The target is the signal recognition particle 9 kDa protein from Naegleria.

Target sequence: MSATTTKNNNTYKCQSMDEFISKTEALFNQFPNDTRYVMKFSNKKGKMSLKTTNDTYVVKYCTDQASDLQHLEKLNNFVMTVTTSKSKLLENY

Starting minibinder: MSEEEEIKLLKELAESEGPPYSLIKEIIRIMLKMIQENNVDFYLELYRDSESKKLKFKLDIELED

In silico complex, binder last:
Amino acid sequence: MSATTTKNNNTYKCQSMDEFISKTEALFNQFPNDTRYVMKFSNKKGKMSLKTTNDTYVVKYCTDQASDLQHLEKLNNFVMTVTTSKSKLLENY
Amino acid sequence: MSEEEEIKLLKELAESEGPPYSLIKEIIRIMLKMIQENNVDFYLELYRDSESKKLKFKLDIELED
Repeated sequence: MSATTTKNNNTYKCQSMDEFISKTEALFNQFPNDTRYVMKFSNKKGKMSLKTTNDTYVVKYCTDQASDLQHLEKLNNFVMTVTTSKSKLLENY
Repeated sequence: MSEEEEIKLLKELAESEGPPYSLIKEIIRIMLKMIQENNVDFYLELYRDSESKKLKFKLDIELED
């Protein structure tokens, strides 16, 4: 049933870009209508922060490594595909 | 060209290719350029609205002097 949500334990901090990509794909594949992807760049810190969440689980990755930028294109293409096309889970109109 | 004008151009390009795949690709390209300039902070959010099934995106850009 419903319960009071006071937990912050649903946040998973990834240790690599590959881990973040894998968990992001899982969230979007399982919850395509509830999952959102956030990319934030802080010029002051020179850091990129990535977050994928469905309001229950939060997956995060923070990096200051330029080598991670090349992985962003692949990840963003995946997110674009899932957010702009019909989900495999929605077969008919 | 202002950032708003670039976004309008991206929307026009997406019309020529159908769904907004090209739009998002150009948004990503613009964001990568902004990282190289070191003059902006940005926030990009992508999701599908559960009721309408429409793409929602949110772009927030802050410029520094």

Nothing here is measured in a lab: the structures are computed, and each effect is judged from how a prediction model rates the interface.

Round 1 tries Y43->V + K53->F on the starting binder, our first reference (the best design so far). On the binder's first strand, Y43 lies against target V38 and K40; on its second, K53 touches target L90. The variant is expected to be a weaker binder. The model cannot place it reliably, so contacts don't tell us which mutation is responsible.

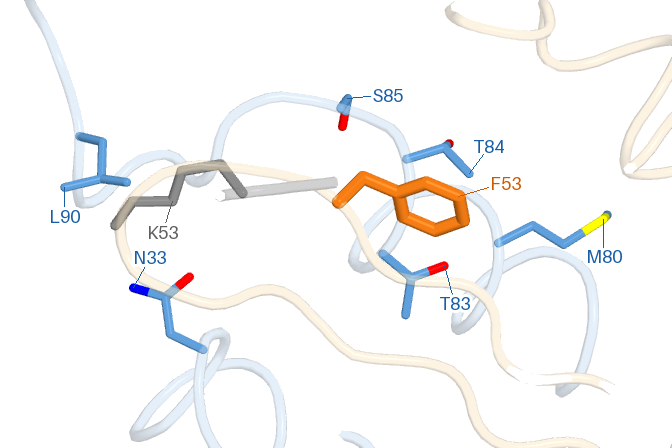
K53->F overlaid on the reference pose near target T84, S85 and L90, with the old side chain gray, the new one orange and target residues blue. In every panel, a dashed line is a polar contact in that particular model; only those that persist from model to model count as bonds in the text.

Round 2 is D41->H + F42->M, both on the first strand. D41 hydrogen-bonds to the backbone of target N43, while F42 contacts target M39, F41 and M48 and pairs its backbone with F41. Predicted binding hardly moves. Methionine keeps the M39 contact and the pairing, and although histidine only grazes the target, binder V40 gains a backbone bond to N43 that may compensate.

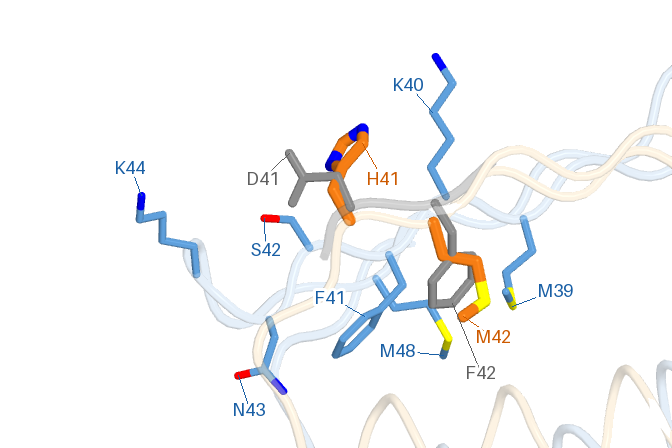
D41->H + F42->M beside target M39, F41, S42 and N43.

Round 3 combines F42->E + E45->Y + L55->T. Besides F42's hydrophobic contacts, this involves first-strand E45, which touches target V38 and salt-bridges to R36, and second-strand L55, which rests against target T83 and T84. A weaker binder is expected, and no dependable pose emerges. Putting a charge in F42's greasy surroundings is one plausible cause.

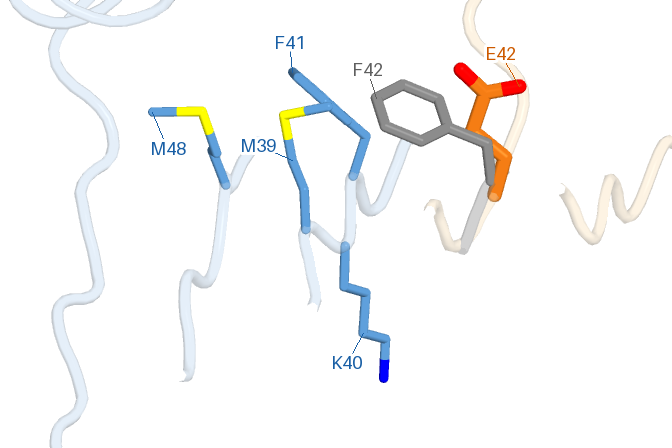
F42->E with target M39, F41 and M48.

Round 4 pairs Y43->V + E64->L. Y43 covers target V38 and K40, and E64, in the binder's tail, brushes target N43 and K44. This one is expected to bind about as well as the reference. Valine retains only K40, leucine meets N43, and the salt bridge to target R36 disappears. Valine is thus tolerable here, which casts some suspicion on K53->F in round 1.

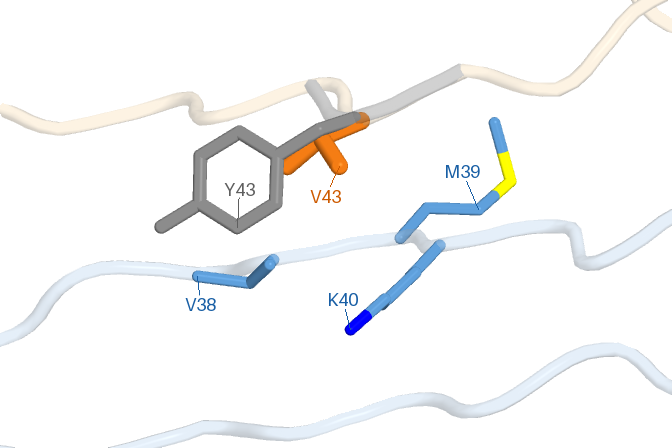
Y43->V next to target V38 and K40.

Round 5 makes P20->S + R48->P. Loop residue P20 has no lasting target contact; first-strand R48 hydrogen-bonds to target N33 and leans on T83. The prediction is essentially unchanged. Serine stays clear of the target and proline touches both N33 and T83, so arginine's charge and reach seem dispensable.

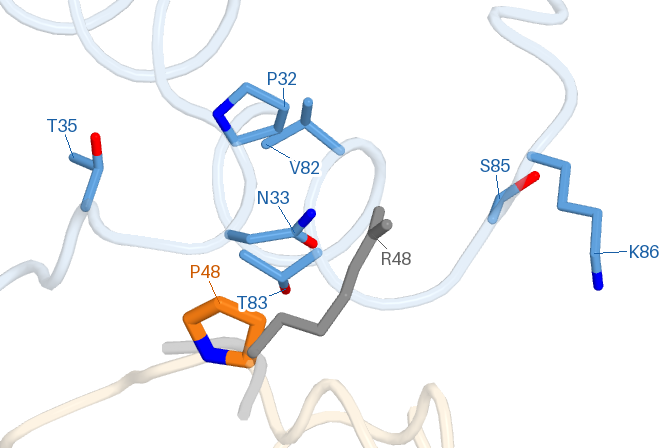
R48->P near target N33 and T83.

Round 6 tests Y47->R + K54->G. First-strand Y47 lies against target R36, while second-strand K54 makes no consistent contact. The result is expected to be a stronger binder and becomes the reference. Arginine sits against R36 despite their like charges, glycine skims target T83, and binder E45 loses its salt bridge. These contacts don't explain the gain.

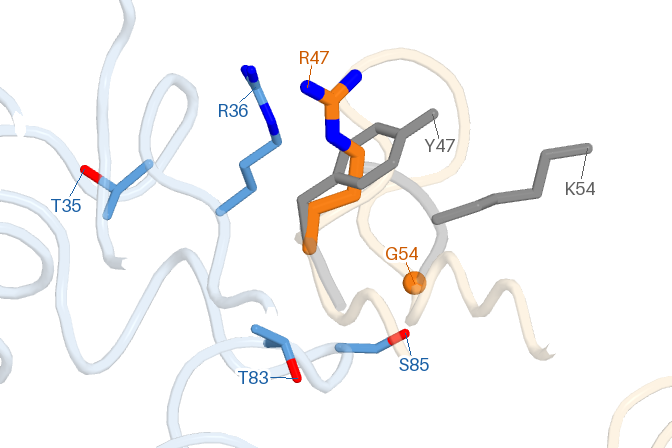
Y47->R + K54->G with target R36 and T83.

Round 7 brings Y21->E + E64->D. Y21, on the binder's second helix, contacts target M80 and T84, and tail residue E64 now touches target N43. No real change in affinity is predicted. Glutamate hydrogen-bonds to T84, perhaps offsetting the lost ring, while the shorter aspartate scarcely reaches the target.

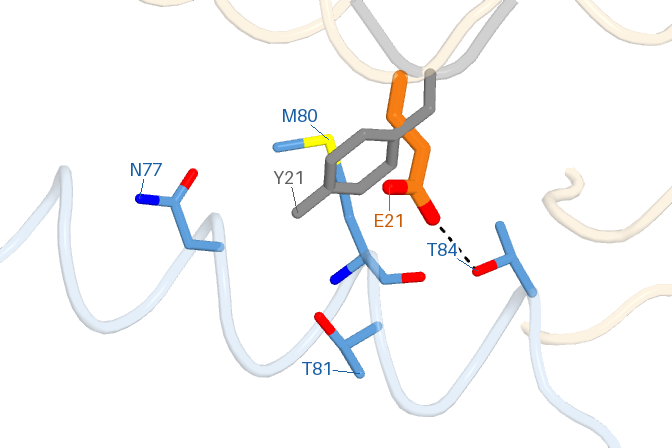
Y21->E near target M80 and T84.

Round 8 is F42->A + L55->T. F42 touches target M39 and F41, L55 touches target T83, and each forms a backbone bond, to F41 and T83 respectively. A stronger binder is expected, and both mutations carry forward. Alanine preserves the strand pairing, and binder M31 now reaches M39. Threonine hydrogen-bonds to both the backbone and side chain of T83, a sensible match for a polar neighbor. Neither mutation is isolated, but L55->T now looks less likely to be round 3's problem.

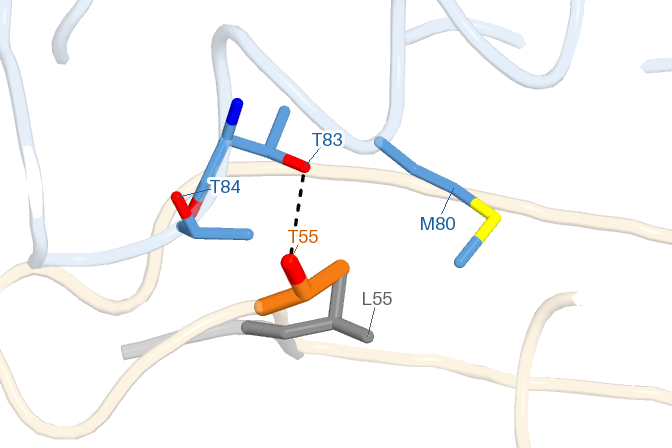
L55->T with target M80, T83 and T84.

Round 9 changes the second helix with Y21->L + I28->N. Y21 touches target M80 and hydrogen-bonds to T81; I28 sits against target N76 and M80. Expected binding stays level. Leucine contacts M80 and T81, while asparagine keeps isoleucine's neighbors and hydrogen-bonds to N76 and N77. The polar bonds gained may simply balance what is given up.

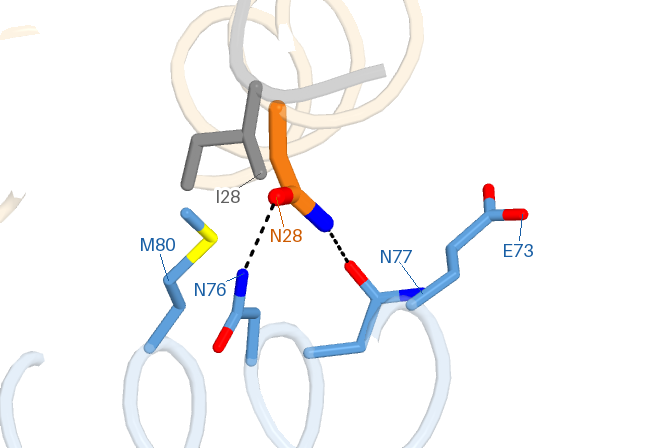
I28->N among target N76, N77 and M80.

Round 10 has one mutation, L46->K. This first-strand leucine pairs its backbone with target Y37 and nestles against Y37 and V79. The variant is expected to be a far weaker binder, and the model finds no trustworthy placement. The likely reason is the cost of burying a charge in a hydrophobic spot between the target's strand and helix.

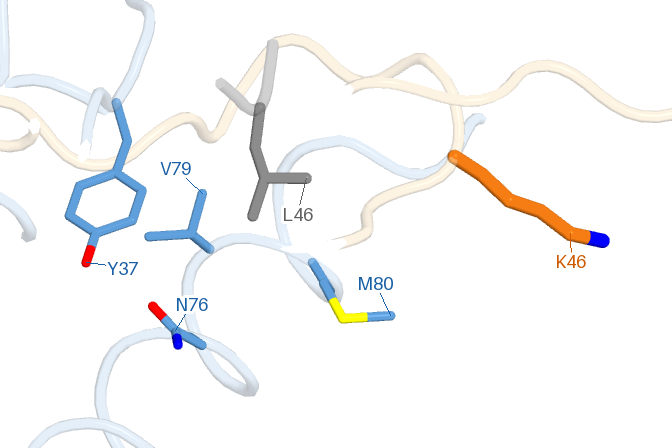
L46->K overlaid on the reference pose beside target Y37 and V79.

Round 11 tries I28->F + Q36->S + Y43->I. On the second helix, I28 contacts target N76 and M80, and Q36 contacts target L69; Y43 still spans target V38 and K40. Together they give a weaker predicted binder. Phenylalanine finds no new partners, serine loses L69 and isoleucine loses V38. Thinner packing may be the cause, though losing V38 was tolerated in round 4.

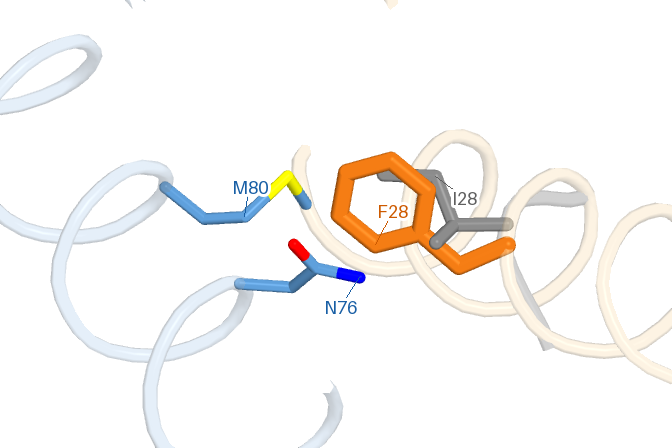
I28->F against target N76 and M80.

Round 12 is N38->G, in the loop before the first strand, where N38 only brushes target N43. It is expected to be neither a stronger nor a weaker binder. Glycine's backbone hydrogen-bonds to N43, suggesting that the asparagine side chain adds little.

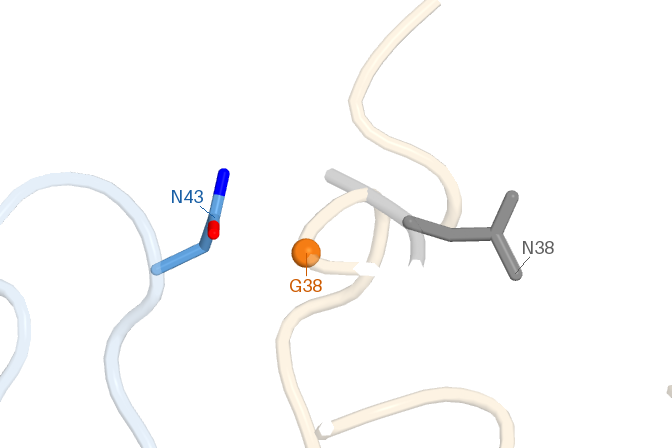
N38->G beside target N43.

Round 13 combines I28->N + R48->P + E64->N. I28 rests on target N76 and M80; R48 touches target T83 and hydrogen-bonds to N33 and the V82 backbone; E64 grazes target N43 and K44. This is expected to be a stronger binder, so it takes over as the reference. N28 hydrogen-bonds to target N76, N77 and the E73 backbone, P48 fits against N33 and T83, and N64 meets K44. Binder Y21 also reaches target L89 and N92. The first two mutations appeared in neutral rounds earlier, so the gain may depend on the combination or on N64.

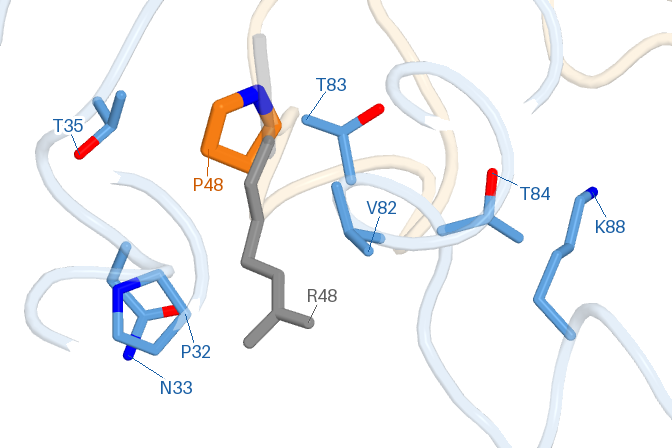
R48->P with target N33, V82 and T83.

Round 14 makes Y43->L + P48->D + D65->S. Y43 contacts target V38 and K40, P48 contacts target N33 and T83, and terminal D65 has no steady partner. The model expects a weaker binder. Leucine loses V38, serine stays unengaged, and aspartate gives up N33 while forming a salt bridge with target K86. Such a bridge, probably exposed to water, may not repay the lost packing.

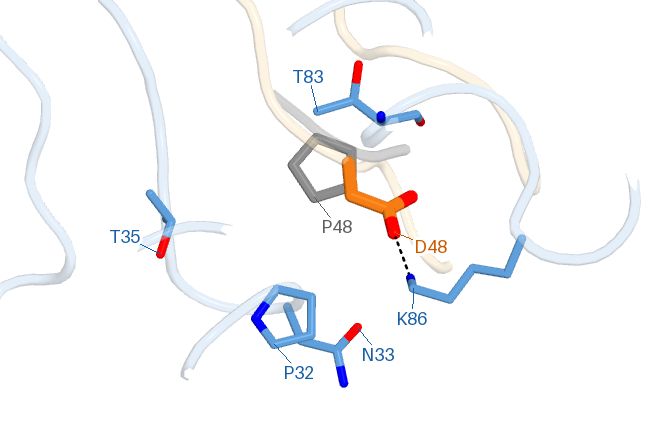
P48->D near target N33, T83 and K86.

Round 15 tests Y21->D + K53->L. Y21 now touches target M80, T81, L89 and N92 and hydrogen-bonds to T81, while K53's backbone bonds to target S85. Again the variant is expected to be a weaker binder. Aspartate makes only a hydrogen bond to target T84, and leucine just brushes T84, with the S85 bonds gone. Either loss could matter, although glutamate at 21 was tolerated on an earlier reference.

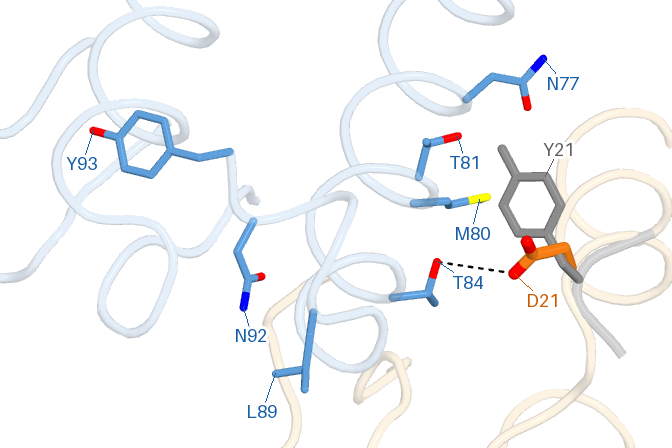
Y21->D with target M80, T81, T84, L89 and N92.

Round 16 is I24->Y + L44->N + E45->R. Helix residue I24 touches target M80. On the first strand, L44 lies against target M39 and pairs backbones with it, and E45 contacts target R36 and V38. A much weaker binder is expected, with no reliable pose. Losing leucine's hydrophobic contact and adding another positive charge near R36 are both plausible causes, as is crowding at 24.

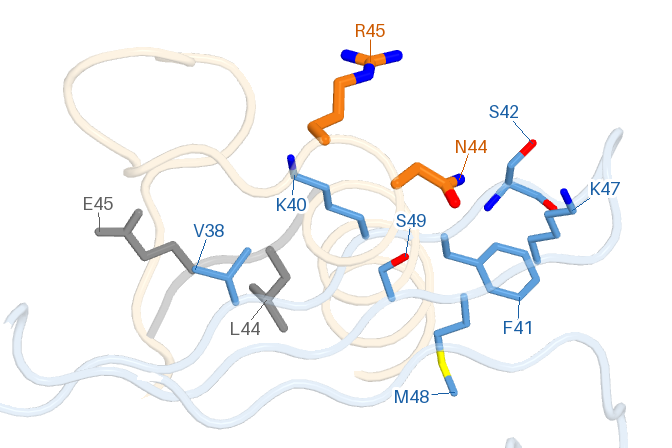
L44->N + E45->R overlaid on the reference pose near target V38, K40 and F41.

Round 17 makes the single mutation I24->H, at the helix position resting on target M80. It is expected to be a stronger binder and is kept. Histidine itself only grazes M80, while binder M31 and I35 gain contact with target M39. The helix may settle differently, but the local contacts offer no clear explanation.

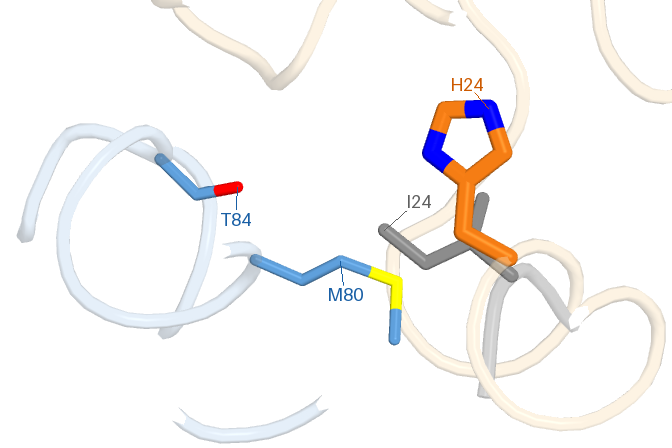
I24->H beside target M80 and T84.

Round 18 revisits Y21->L + N38->G. Y21 touches target M80, T81 and L89 and hydrogen-bonds to T81; N38 skims target N43. The pair is expected to make a stronger binder and becomes the reference. Leucine touches just M80, and glycine remains marginal. Elsewhere, binder H24 closes onto M80, I35 reaches target L69 and N64 hydrogen-bonds to N43. Both mutations appeared in neutral rounds before, so their benefit probably depends on the changes accumulated since.

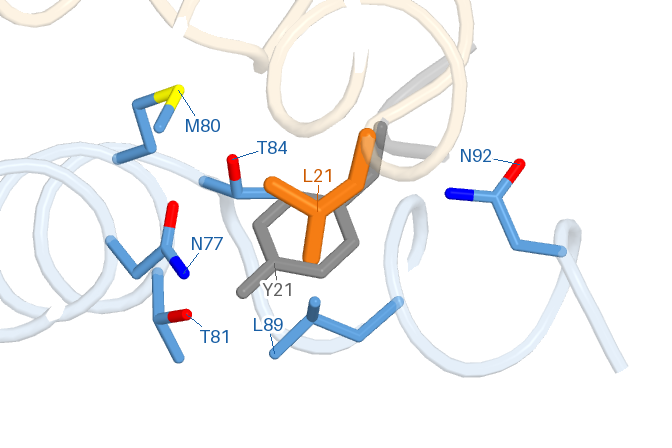
Y21->L near target M80, T81 and L89.

Round 19 tries L44->Y + N64->P. L44 has its side-chain and backbone contacts with target M39, while N64 hydrogen-bonds to target N43 and touches K44. This is expected to be a far weaker binder. Tyrosine keeps M39 and extends to target N76, proline loses the hydrogen bond, and binder H24 comes off target M80. The larger ring may wedge the interface apart, though proline could share the blame.

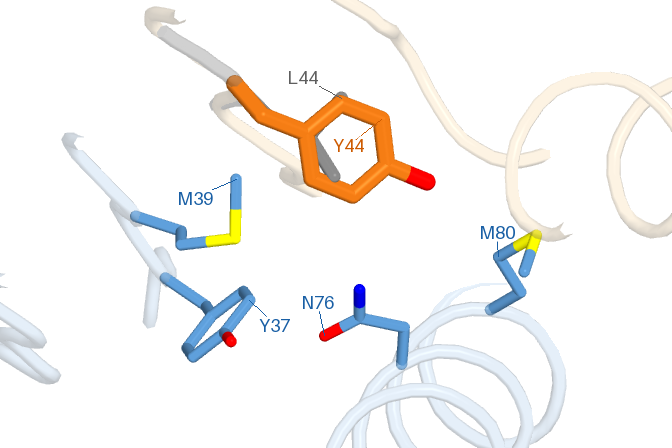
L44->Y among target Y37, M39, N76 and M80.

The best design overall comes from round 18. It has a confidently modelled interface and is expected to be a far stronger binder than the start.

Final sequence: MSEEEEIKLLKELAESEGPPLSLHKEINRIMLKMIQEGNVDAYLELRPDSESKGTKFKLDIELND

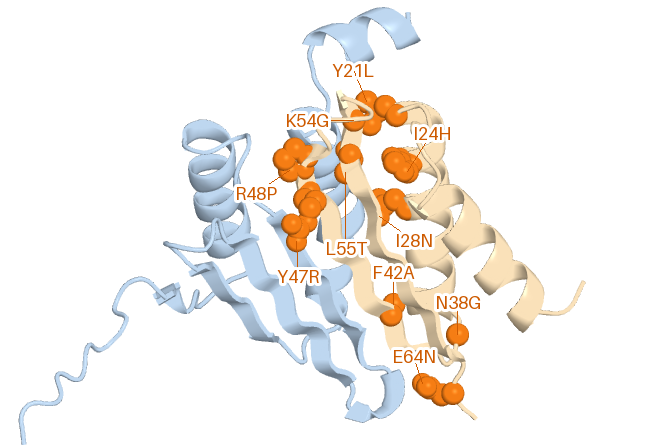
The final complex, with the target pale blue, the binder pale orange and side chains that differ from the start as orange spheres.

For this target, the predictions favor a binder strand whose positions 42, 44 and 46 pair backbones with target F41, M39 and Y37. Keep leucine at 46, where lysine alone causes a large predicted loss, and preferably at 44, where asparagine and tyrosine each appear in much weaker predicted binders. Alanine suffices at 42, while glutamate is suspect. Tyrosine at 43 is the safer choice, since none of the aliphatic replacements reaches target V38. The salt bridge to target R36 appears optional.

Along the target's helix, the favored design surrounds M80 with binder L21, H24, N28, T55 and F57, while M31, L32 and I35 supply hydrophobic contacts toward target M39, L72 and L69. Small polar side chains suit the polar spots: asparagine at 28 for target N76 and N77, threonine at 55 for T83 and T84, and asparagine at 64 for N43. Proline at 48 fits against target N33 and T83. Be wary of hydrophobic replacements for K53, whose backbone bonds to target S85, and of charges in hydrophobic sites. Most of these preferences come from combined mutations, so the predictions support the set more firmly than any one member.